The nanobody we start from is modelled against the bacterial IS66 family insertion sequence element accessory protein TnpB. Every structure and every effect on binding described here is a computational prediction, not a measurement.

Target sequence: MFNFSSSLRIYLCVDPTDMRKAFNGLYAIAKHQLDLNPMDGSLFLFANRRRDRVKLLYWDGTGFWVLAMRLEKGTFWWPGRTEANHTKWS

Starting nanobody: EVKLVESGGGLVQPGGSLRLSCAASGSISGFFAVGWYRQTPGKQRDLVADIILGVILRYGDSVKGRFTISRDNTKNTVYLQMNSLKPEDTAVYYCYGRYFYTDQYWGQGTQVTVSS

Here is the predicted structure of the unmutated complex.
Amino acid sequence: MFNFSSSLRIYLCVDPTDMRKAFNGLYAIAKHQLDLNPMDGSLFLFANRRRDRVKLLYWDGTGFWVLAMRLEKGTFWWPGRTEANHTKWS
Amino acid sequence: EVKLVESGGGLVQPGGSLRLSCAASGSISGFFAVGWYRQTPGKQRDLVADIILGVILRYGDSVKGRFTISRDNTKNTVYLQMNSLKPEDTAVYYCYGRYFYTDQYWGQGTQVTVSS
């Protein structure tokens, strides 16, 4: 498990993400679609359309981590689009 | 609807340890986040520790290295192991759970007092 400070910023990408994307693909979404900084120590969360798969992108100061999770039953609740393509979780 | 009930609070001397438990009436594996906040009189609740998506652990800076959060999904219970307790850790400790951004569930709180 990863241990973080309570000051960790966590962003959820609202639009469904192709779960074949990994380091470079998720970086590009965070930087170019979300207009955020993938290397500022924030944690970025991405889900597929069915919301049964999630990927996490995290820069630790030396490298990127990608964690992938698949629910074997059920789906995650994921924020719906209102006006923004991401939402900050706090 | 899920109900959360804390236990394990009490009076302890500085340097001592306590283990808090939070029993849930429903499954905690469905929560986006589960964890602990604490509050002293006249102040806002502060995040002590939480578990997000079962794998992301966050700790308040003042408790890092001393407190450990864990959960047991088969018992629907979240634990907070508190070691090397200090007088400034004195507070009411609240268990919380969140299914998503707007839905939060809170326990009633358990008092932890660290005093010589």

Numbering runs sequentially along each chain, with no antibody scheme applied. The nanobody's CDR2 lies alongside the target's N-terminal strand, with V55, L57 and Y59 making backbone hydrogen bonds to the stretch containing the target's F2, F4 and S6. Between them, the binder's I56 reaches the target's F4, L43 and L56. A second contact area centres on the target's W89, which is surrounded by side chains from all three CDRs, while CDR3 also meets the target's W77. This design is our first baseline.

## Design 1: positions 32 and 99

We begin with F to I at position 32 in CDR1 and Y to W at position 99 in CDR3. F32 rests against the target's L45 and W89, while Y99 has no consistent partner. The predicted binding call for the pair is no change. I32 trades the target's L45 for W77 and W78, and W99 also reaches W77, apparently exchanging one hydrophobic arrangement for an equivalent one. Neither mutation is kept.

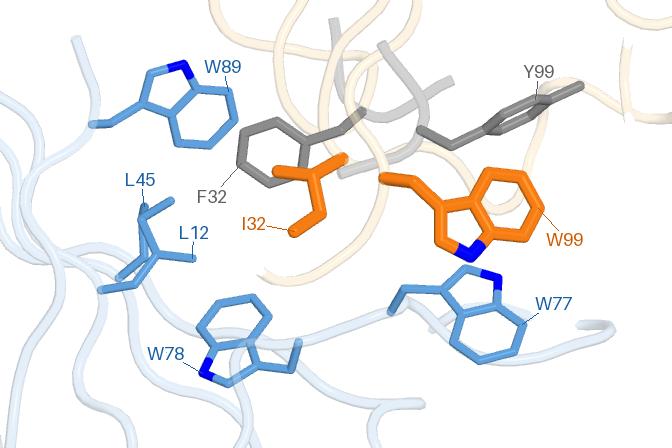
F to I at 32 and Y to W at 99 near the target's L45, W77, W78 and W89, with old side chains gray, new ones orange and target residues blue. Here and below, any dashes link polar atoms that lie close in one sampled model; the text counts only contacts that most of the models share.

## Design 2: position 55

The mutation is V to I at position 55 in CDR2, where valine hydrogen-bonds through its backbone to the target's F2. The model flags it as probably indistinguishable from the baseline. The bond survives, as one would expect when both residues are beta-branched and suit an extended chain. Valine stays.

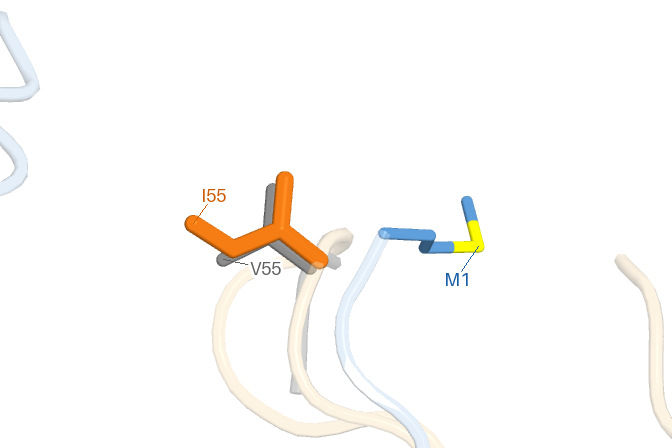
V to I at 55, beside the target's M1.

## Design 3: position 52

Next is I to E at position 52, a CDR2 residue lying against the target's W89. Under this mutation, the predicted affinity moves downward. The model cannot place the variant reliably, so there are no new contacts to read. A carboxylate is probably a poor substitute for hydrocarbon beside an indole ring, where it would have to shed water. We keep isoleucine.

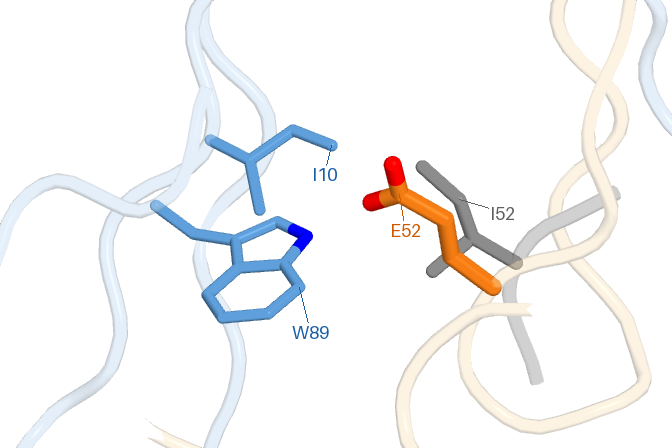
I to E at 52, with the target's I10 and W89.

## Design 4: positions 54 and 56

This design combines G to M at position 54 with I to Y at position 56. G54 only grazes the target's M1, whereas I56 sits among the target's F4, L43 and L56. The computed call is a loss, and the docking becomes uncertain. Both side chains grow, so crowding is plausible, but we cannot assign it to either one. Both are dropped.

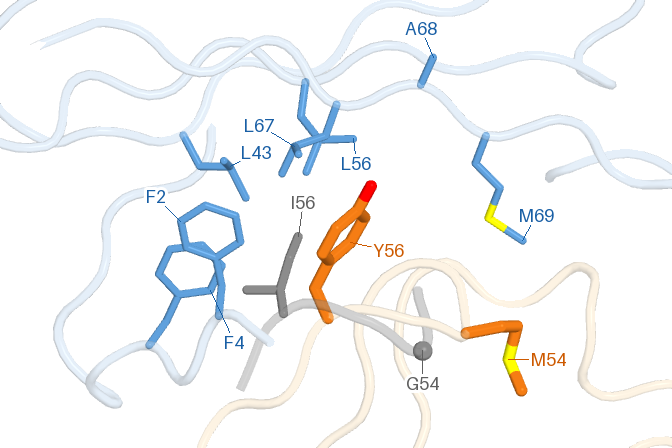
G to M at 54 and I to Y at 56, among target residues including F4, L43, L56 and M69.

## Design 5: position 57

Here we have L to T at position 57. The leucine touches the target's M1 and N3, and its backbone pairs with F2 and F4. Predicted binding is probably indistinguishable from the baseline. T57 retains that pairing and adds hydrogen bonds to the target's N3 and F2 backbone, but the binder's V55 loses its bond to F2. The changes may cancel, and leucine remains.

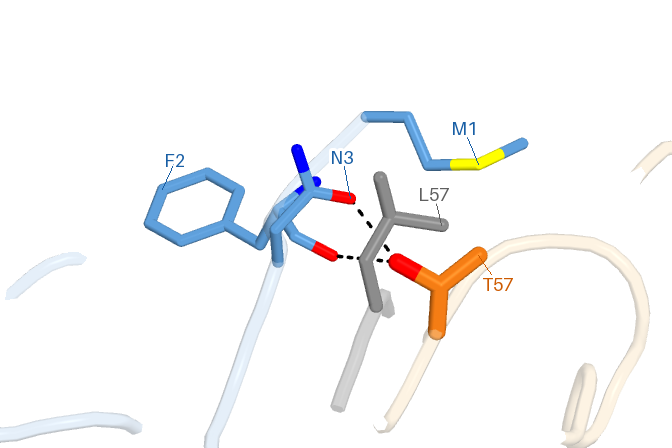
L to T at 57, alongside the target's M1, F2 and N3.

## Design 6: positions 53 and 57

The mutations are L to R at position 53 and L to R at position 57. L53 contacts the target's L45 and F76, while L57 lies along its N-terminal strand. Modelled affinity drops sharply, and no trustworthy binding geometry emerges. Putting a charge against the hydrophobic partners of position 53 is a likely cost, though neither arginine is tested alone. The baseline stands.

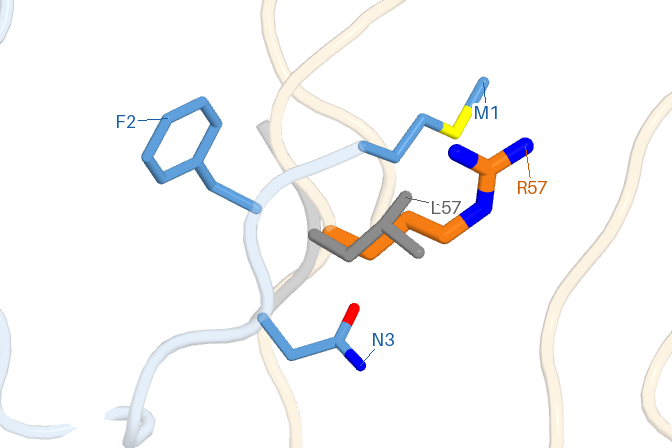
L to R at 57 near the target's M1, F2 and N3, with the variant laid onto the earlier design's pose.

## Design 7: positions 54 and 58

Now G to A at position 54 comes with R to L at position 58. G54 skims the target's M1, and R58 lies against its F4, L8 and W89. The predicted call is no change. A54 brushes the target's M1 and M69, while L58 holds F4 and L8 and swaps W89 for I10. Leucine can presumably stand in for the aliphatic stem of arginine here. Neither mutation is carried forward.

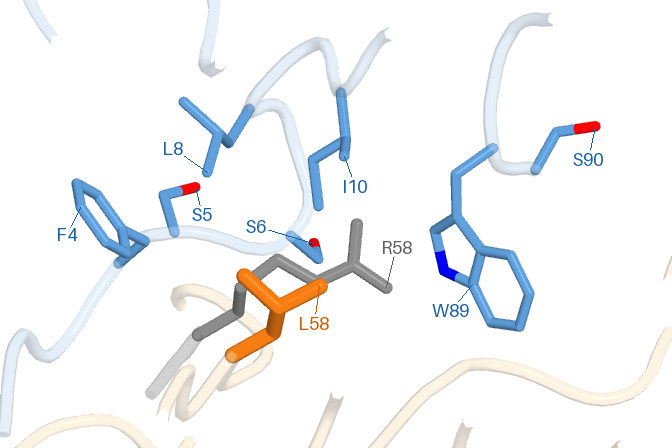
R to L at 58, with target residues including F4, L8, I10 and W89.

## Design 8: positions 99 and 101

In CDR3 we have Y to R at position 99 and Y to D at position 101. Y99 has no stable contact, while Y101 touches the target's W77 and W89 and hydrogen-bonds to the backbone of its K88. The model flags the pair as probably tighter than the baseline. R99 only grazes the target's W77, and D101 retains W77 but gives up the tyrosine's other partners. These contacts do not explain the gain, and neither mutation can take sole credit. Both enter the new baseline.

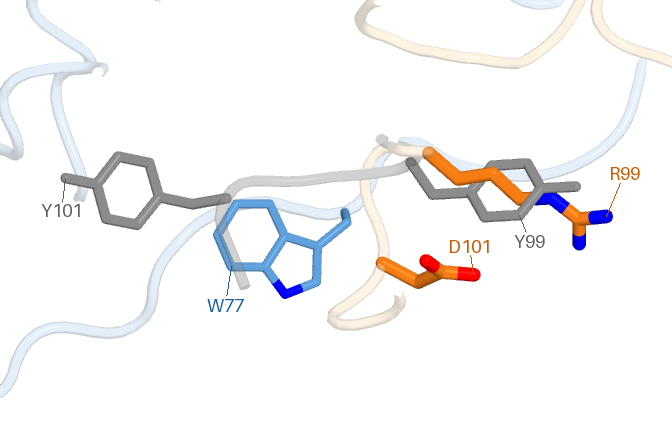
Y to R at 99 and Y to D at 101 near the target's W77, with the old binder laid onto the new pose.

## Design 9: positions 98 and 99

This design has R to V at position 98 and R to F at position 99. R98 leans on the target's W89, and R99 lightly touches its W77. The computed affinity does not move. V98 contacts W77 instead of W89, and F99 remains marginal, suggesting that neither positive charge is essential in this baseline. Both arginines stay.

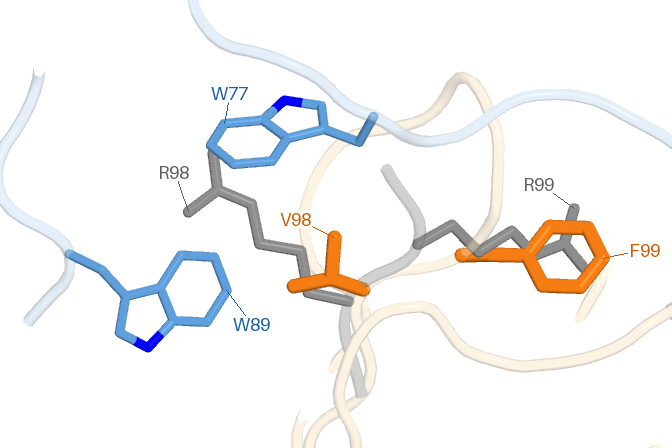
R to V at 98 and R to F at 99, with the target's W77 and W89.

## Design 10: position 55

V to I at position 55 returns on the current baseline, where valine bonds to the target's F2 backbone and also touches its L67. The predicted call is no change. Isoleucine preserves the bond but loses the L67 contact, which suggests that the main chain matters more here. It is not adopted.

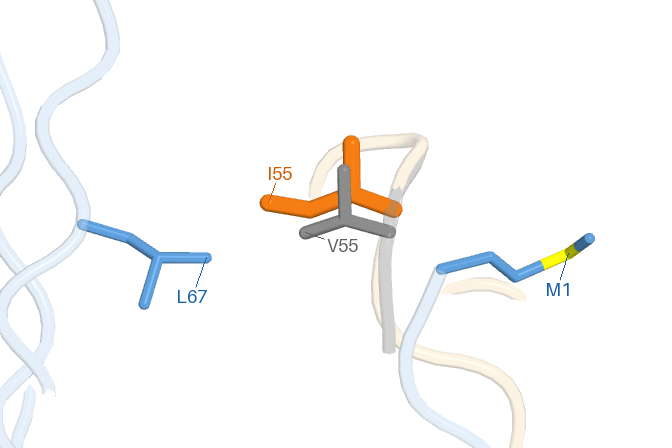
V to I at 55, near the target's M1 and L67.

## Design 11: positions 98 and 99

Here R to K at position 98 accompanies R to G at position 99, replacing the arginines beside the target's W89 and W77 respectively. The model flags this as probably looser than the baseline. K98 still meets W89, while G99 has no lasting contact. Since design 9 tolerates losing both charges, added loop flexibility from glycine is a plausible cause, although lysine cannot be cleared. We keep neither.

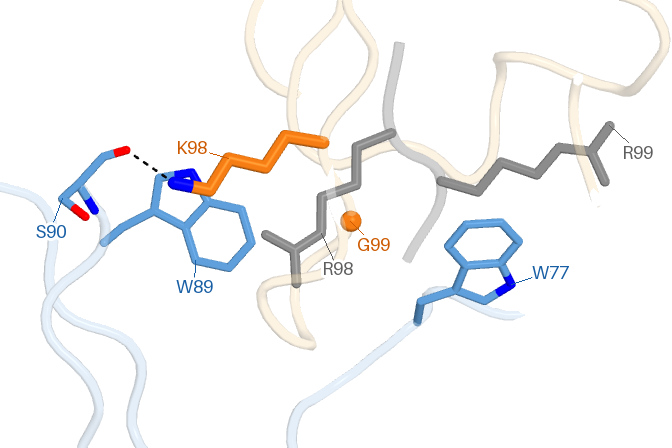
R to K at 98 and R to G at 99, with the target's W77, W89 and S90.

## Design 12: positions 57 and 98

The mutations are L to S at position 57, which touches the target's M1 and N3 while pairing with its strand, and R to F at position 98, which touches its W89. Predicted affinity holds level. S57 loses M1 but maintains the pairing, and F98 lies against W89. The main interactions of both positions seem to survive the change in chemistry. The baseline is unchanged.

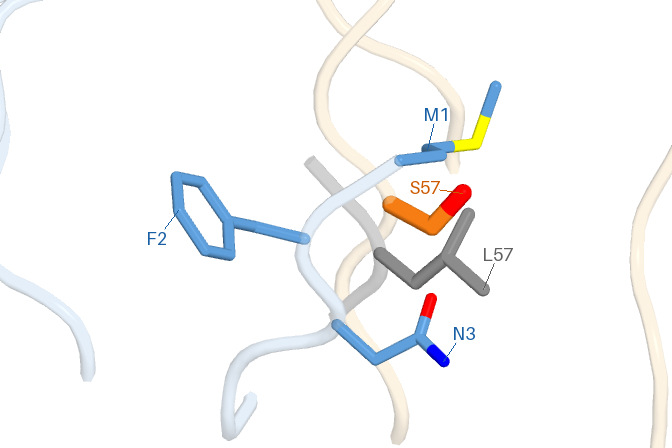
L to S at 57, alongside the target's M1, F2 and N3.

## Design 13: positions 98 and 100

Next come R to L at position 98 and F to L at position 100, whose old side chains contact the target's W89 and W77 respectively. The computed call is no change. L98 retains W89, and L100 spreads across the target's L12, W77, W78 and P79. Leucine apparently suits this nonpolar surface, but touching more residues need not mean a better fit. Both are set aside.

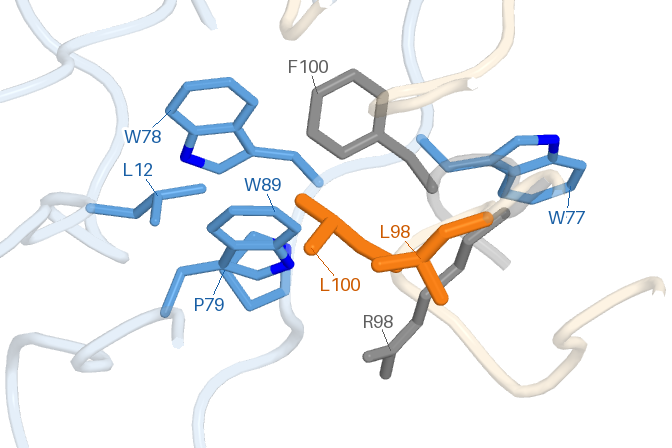
R to L at 98 and F to L at 100 among the target's L12, W77, W78, P79 and W89, with the old binder laid onto the new pose.

## Design 14: position 57

L to T at position 57 is tried on this baseline too, with leucine still touching the target's M1 and N3. The prediction is again probably indistinguishable. Threonine keeps the strand pairing and hydrogen-bonds to the target's N3 and F2 backbone, but loses M1. Such bonds may do little more than replace those made with water. Leucine stays.

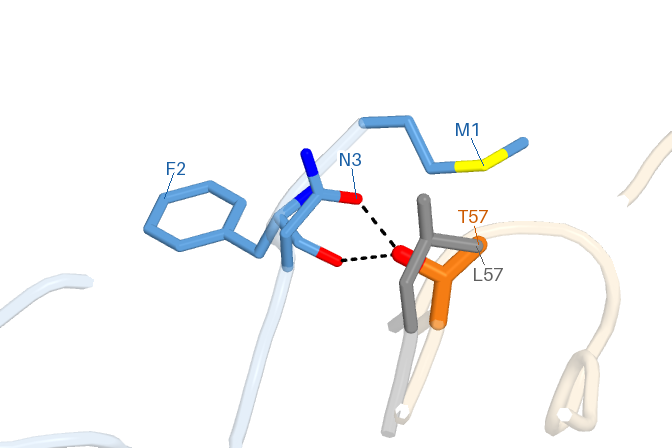
L to T at 57, next to the target's M1, F2 and N3.

## Design 15: positions 59 and 100

This design pairs Y to N at position 59 with F to R at position 100. Y59 makes backbone bonds to the target's F4 and S6, and F100 rests on its W77. The modelled affinity does not move. N59 makes the same bonds, which need no aromatic ring, and R100 only brushes W77. Neither ring appears critical in this baseline, and neither mutation is retained.

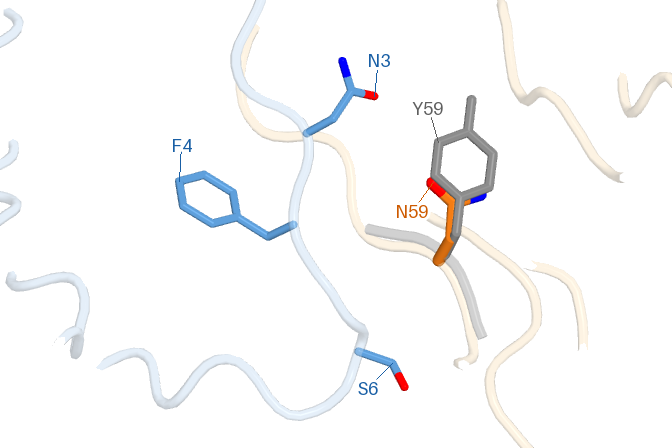
Y to N at 59, with the target's N3, F4 and S6.

## Design 16: position 32

The mutation is P for the CDR1 phenylalanine: F to P at position 32, where the ring contacts the target's L45 and W89. The predicted call is a large gain. P32 sits against the target's F76, and new hydrogen bonds run from the binder's R58 to the target's S90 and from the binder's R98 and R99 to the target's W89. Proline may restrain CDR1 and free room for CDR3 to settle. Smaller size alone seems insufficient, since isoleucine brings no predicted gain in design 1, albeit with a different CDR3. This becomes the baseline.

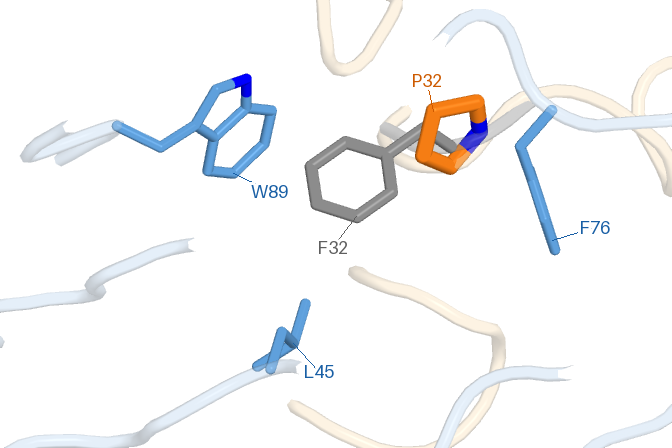
F to P at 32, among the target's L45, F76 and W89.

## Design 17: position 55

We see V to I at position 55 in the proline background, with valine still bonded to the target's F2 backbone. The model rates binding as probably indistinguishable from the baseline. The bond persists, and the extra methylene seems to find nothing useful to do. Valine is retained.

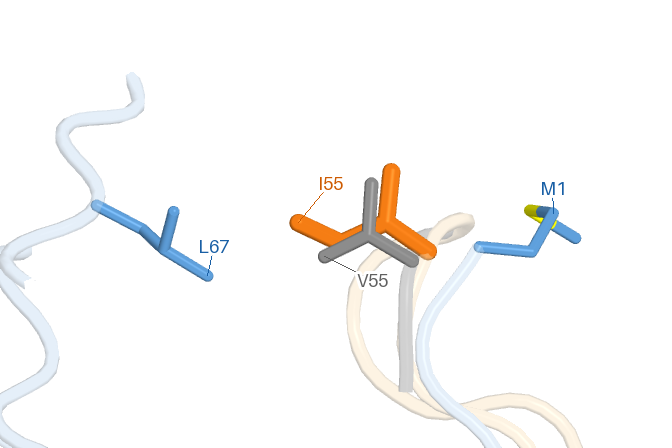
V to I at 55, with the target's M1 and L67.

## Design 18: position 54

Here the mutation is G to H at position 54, where glycine now has no regular target contact. The predicted affinity moves steeply downward, even though H54 reaches the target's M69 and F76. Alanine is tolerated in design 7, whereas methionine is part of the predicted loss in design 4, so the likeliest reading is that this CDR2 turn has room only for a small residue. Glycine stays.

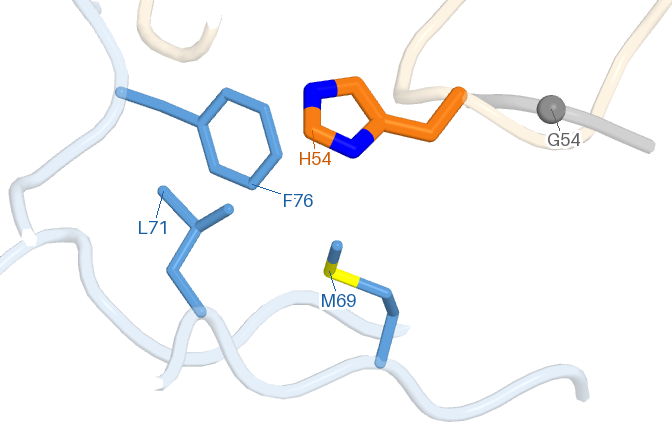
G to H at 54, near the target's M69, L71 and F76.

## The resulting design and its interface

The best overall is design 16, which carries F to P at position 32, Y to R at position 99 and Y to D at position 101. It is predicted to bind far better than the start, with a confidently modelled interface.

Final nanobody: EVKLVESGGGLVQPGGSLRLSCAASGSISGFPAVGWYRQTPGKQRDLVADIILGVILRYGDSVKGRFTISRDNTKNTVYLQMNSLKPEDTAVYYCYGRRFDTDQYWGQGTQVTVSS

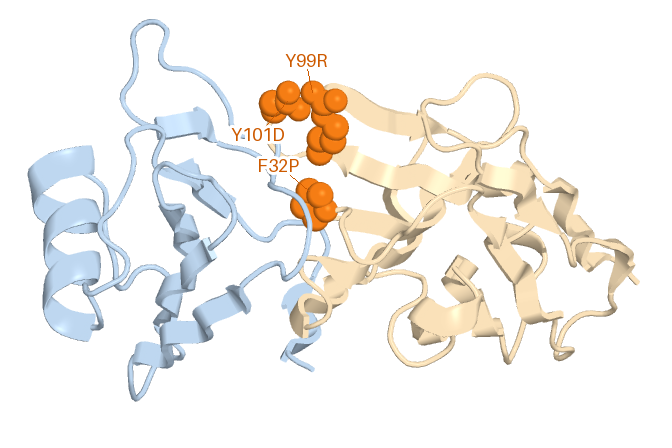
The whole final complex, with the target pale blue, the binder pale orange and the side chains that differ from the start as orange spheres.

The predictions favor a binder that pairs with the target's N-terminal strand through the backbone of positions 55, 57 and 59. Side chains there have some latitude: V or I at 55, L, T or S at 57, and Y or N at 59. Around that strand, the favored designs keep aliphatic residues against the target's hydrophobic surface, with I52 on W89, L53 on F76, and I56 among F4, L43 and L56.

The predictions also favor proline at 32, with CDR3 fitted against the target's aromatic residues. In the final model, the binder's F100 meets the target's L12, L45, F76, W78 and W89, and its D101 pairs with the target's W77 backbone. The binder's R58, R98 and R99 hydrogen-bond to the target's W89 and S90 region. The tolerance for substitutions at 58 and 98 to 100 is seen only before the proline arrives, so it may not carry over.

The clearest things to avoid are a negative charge at 52 and bulk at 54. Arginines at 53 and 57, tyrosine at 56, and lysine at 98 with glycine at 99 are also disfavored, though each appears only in a double mutant.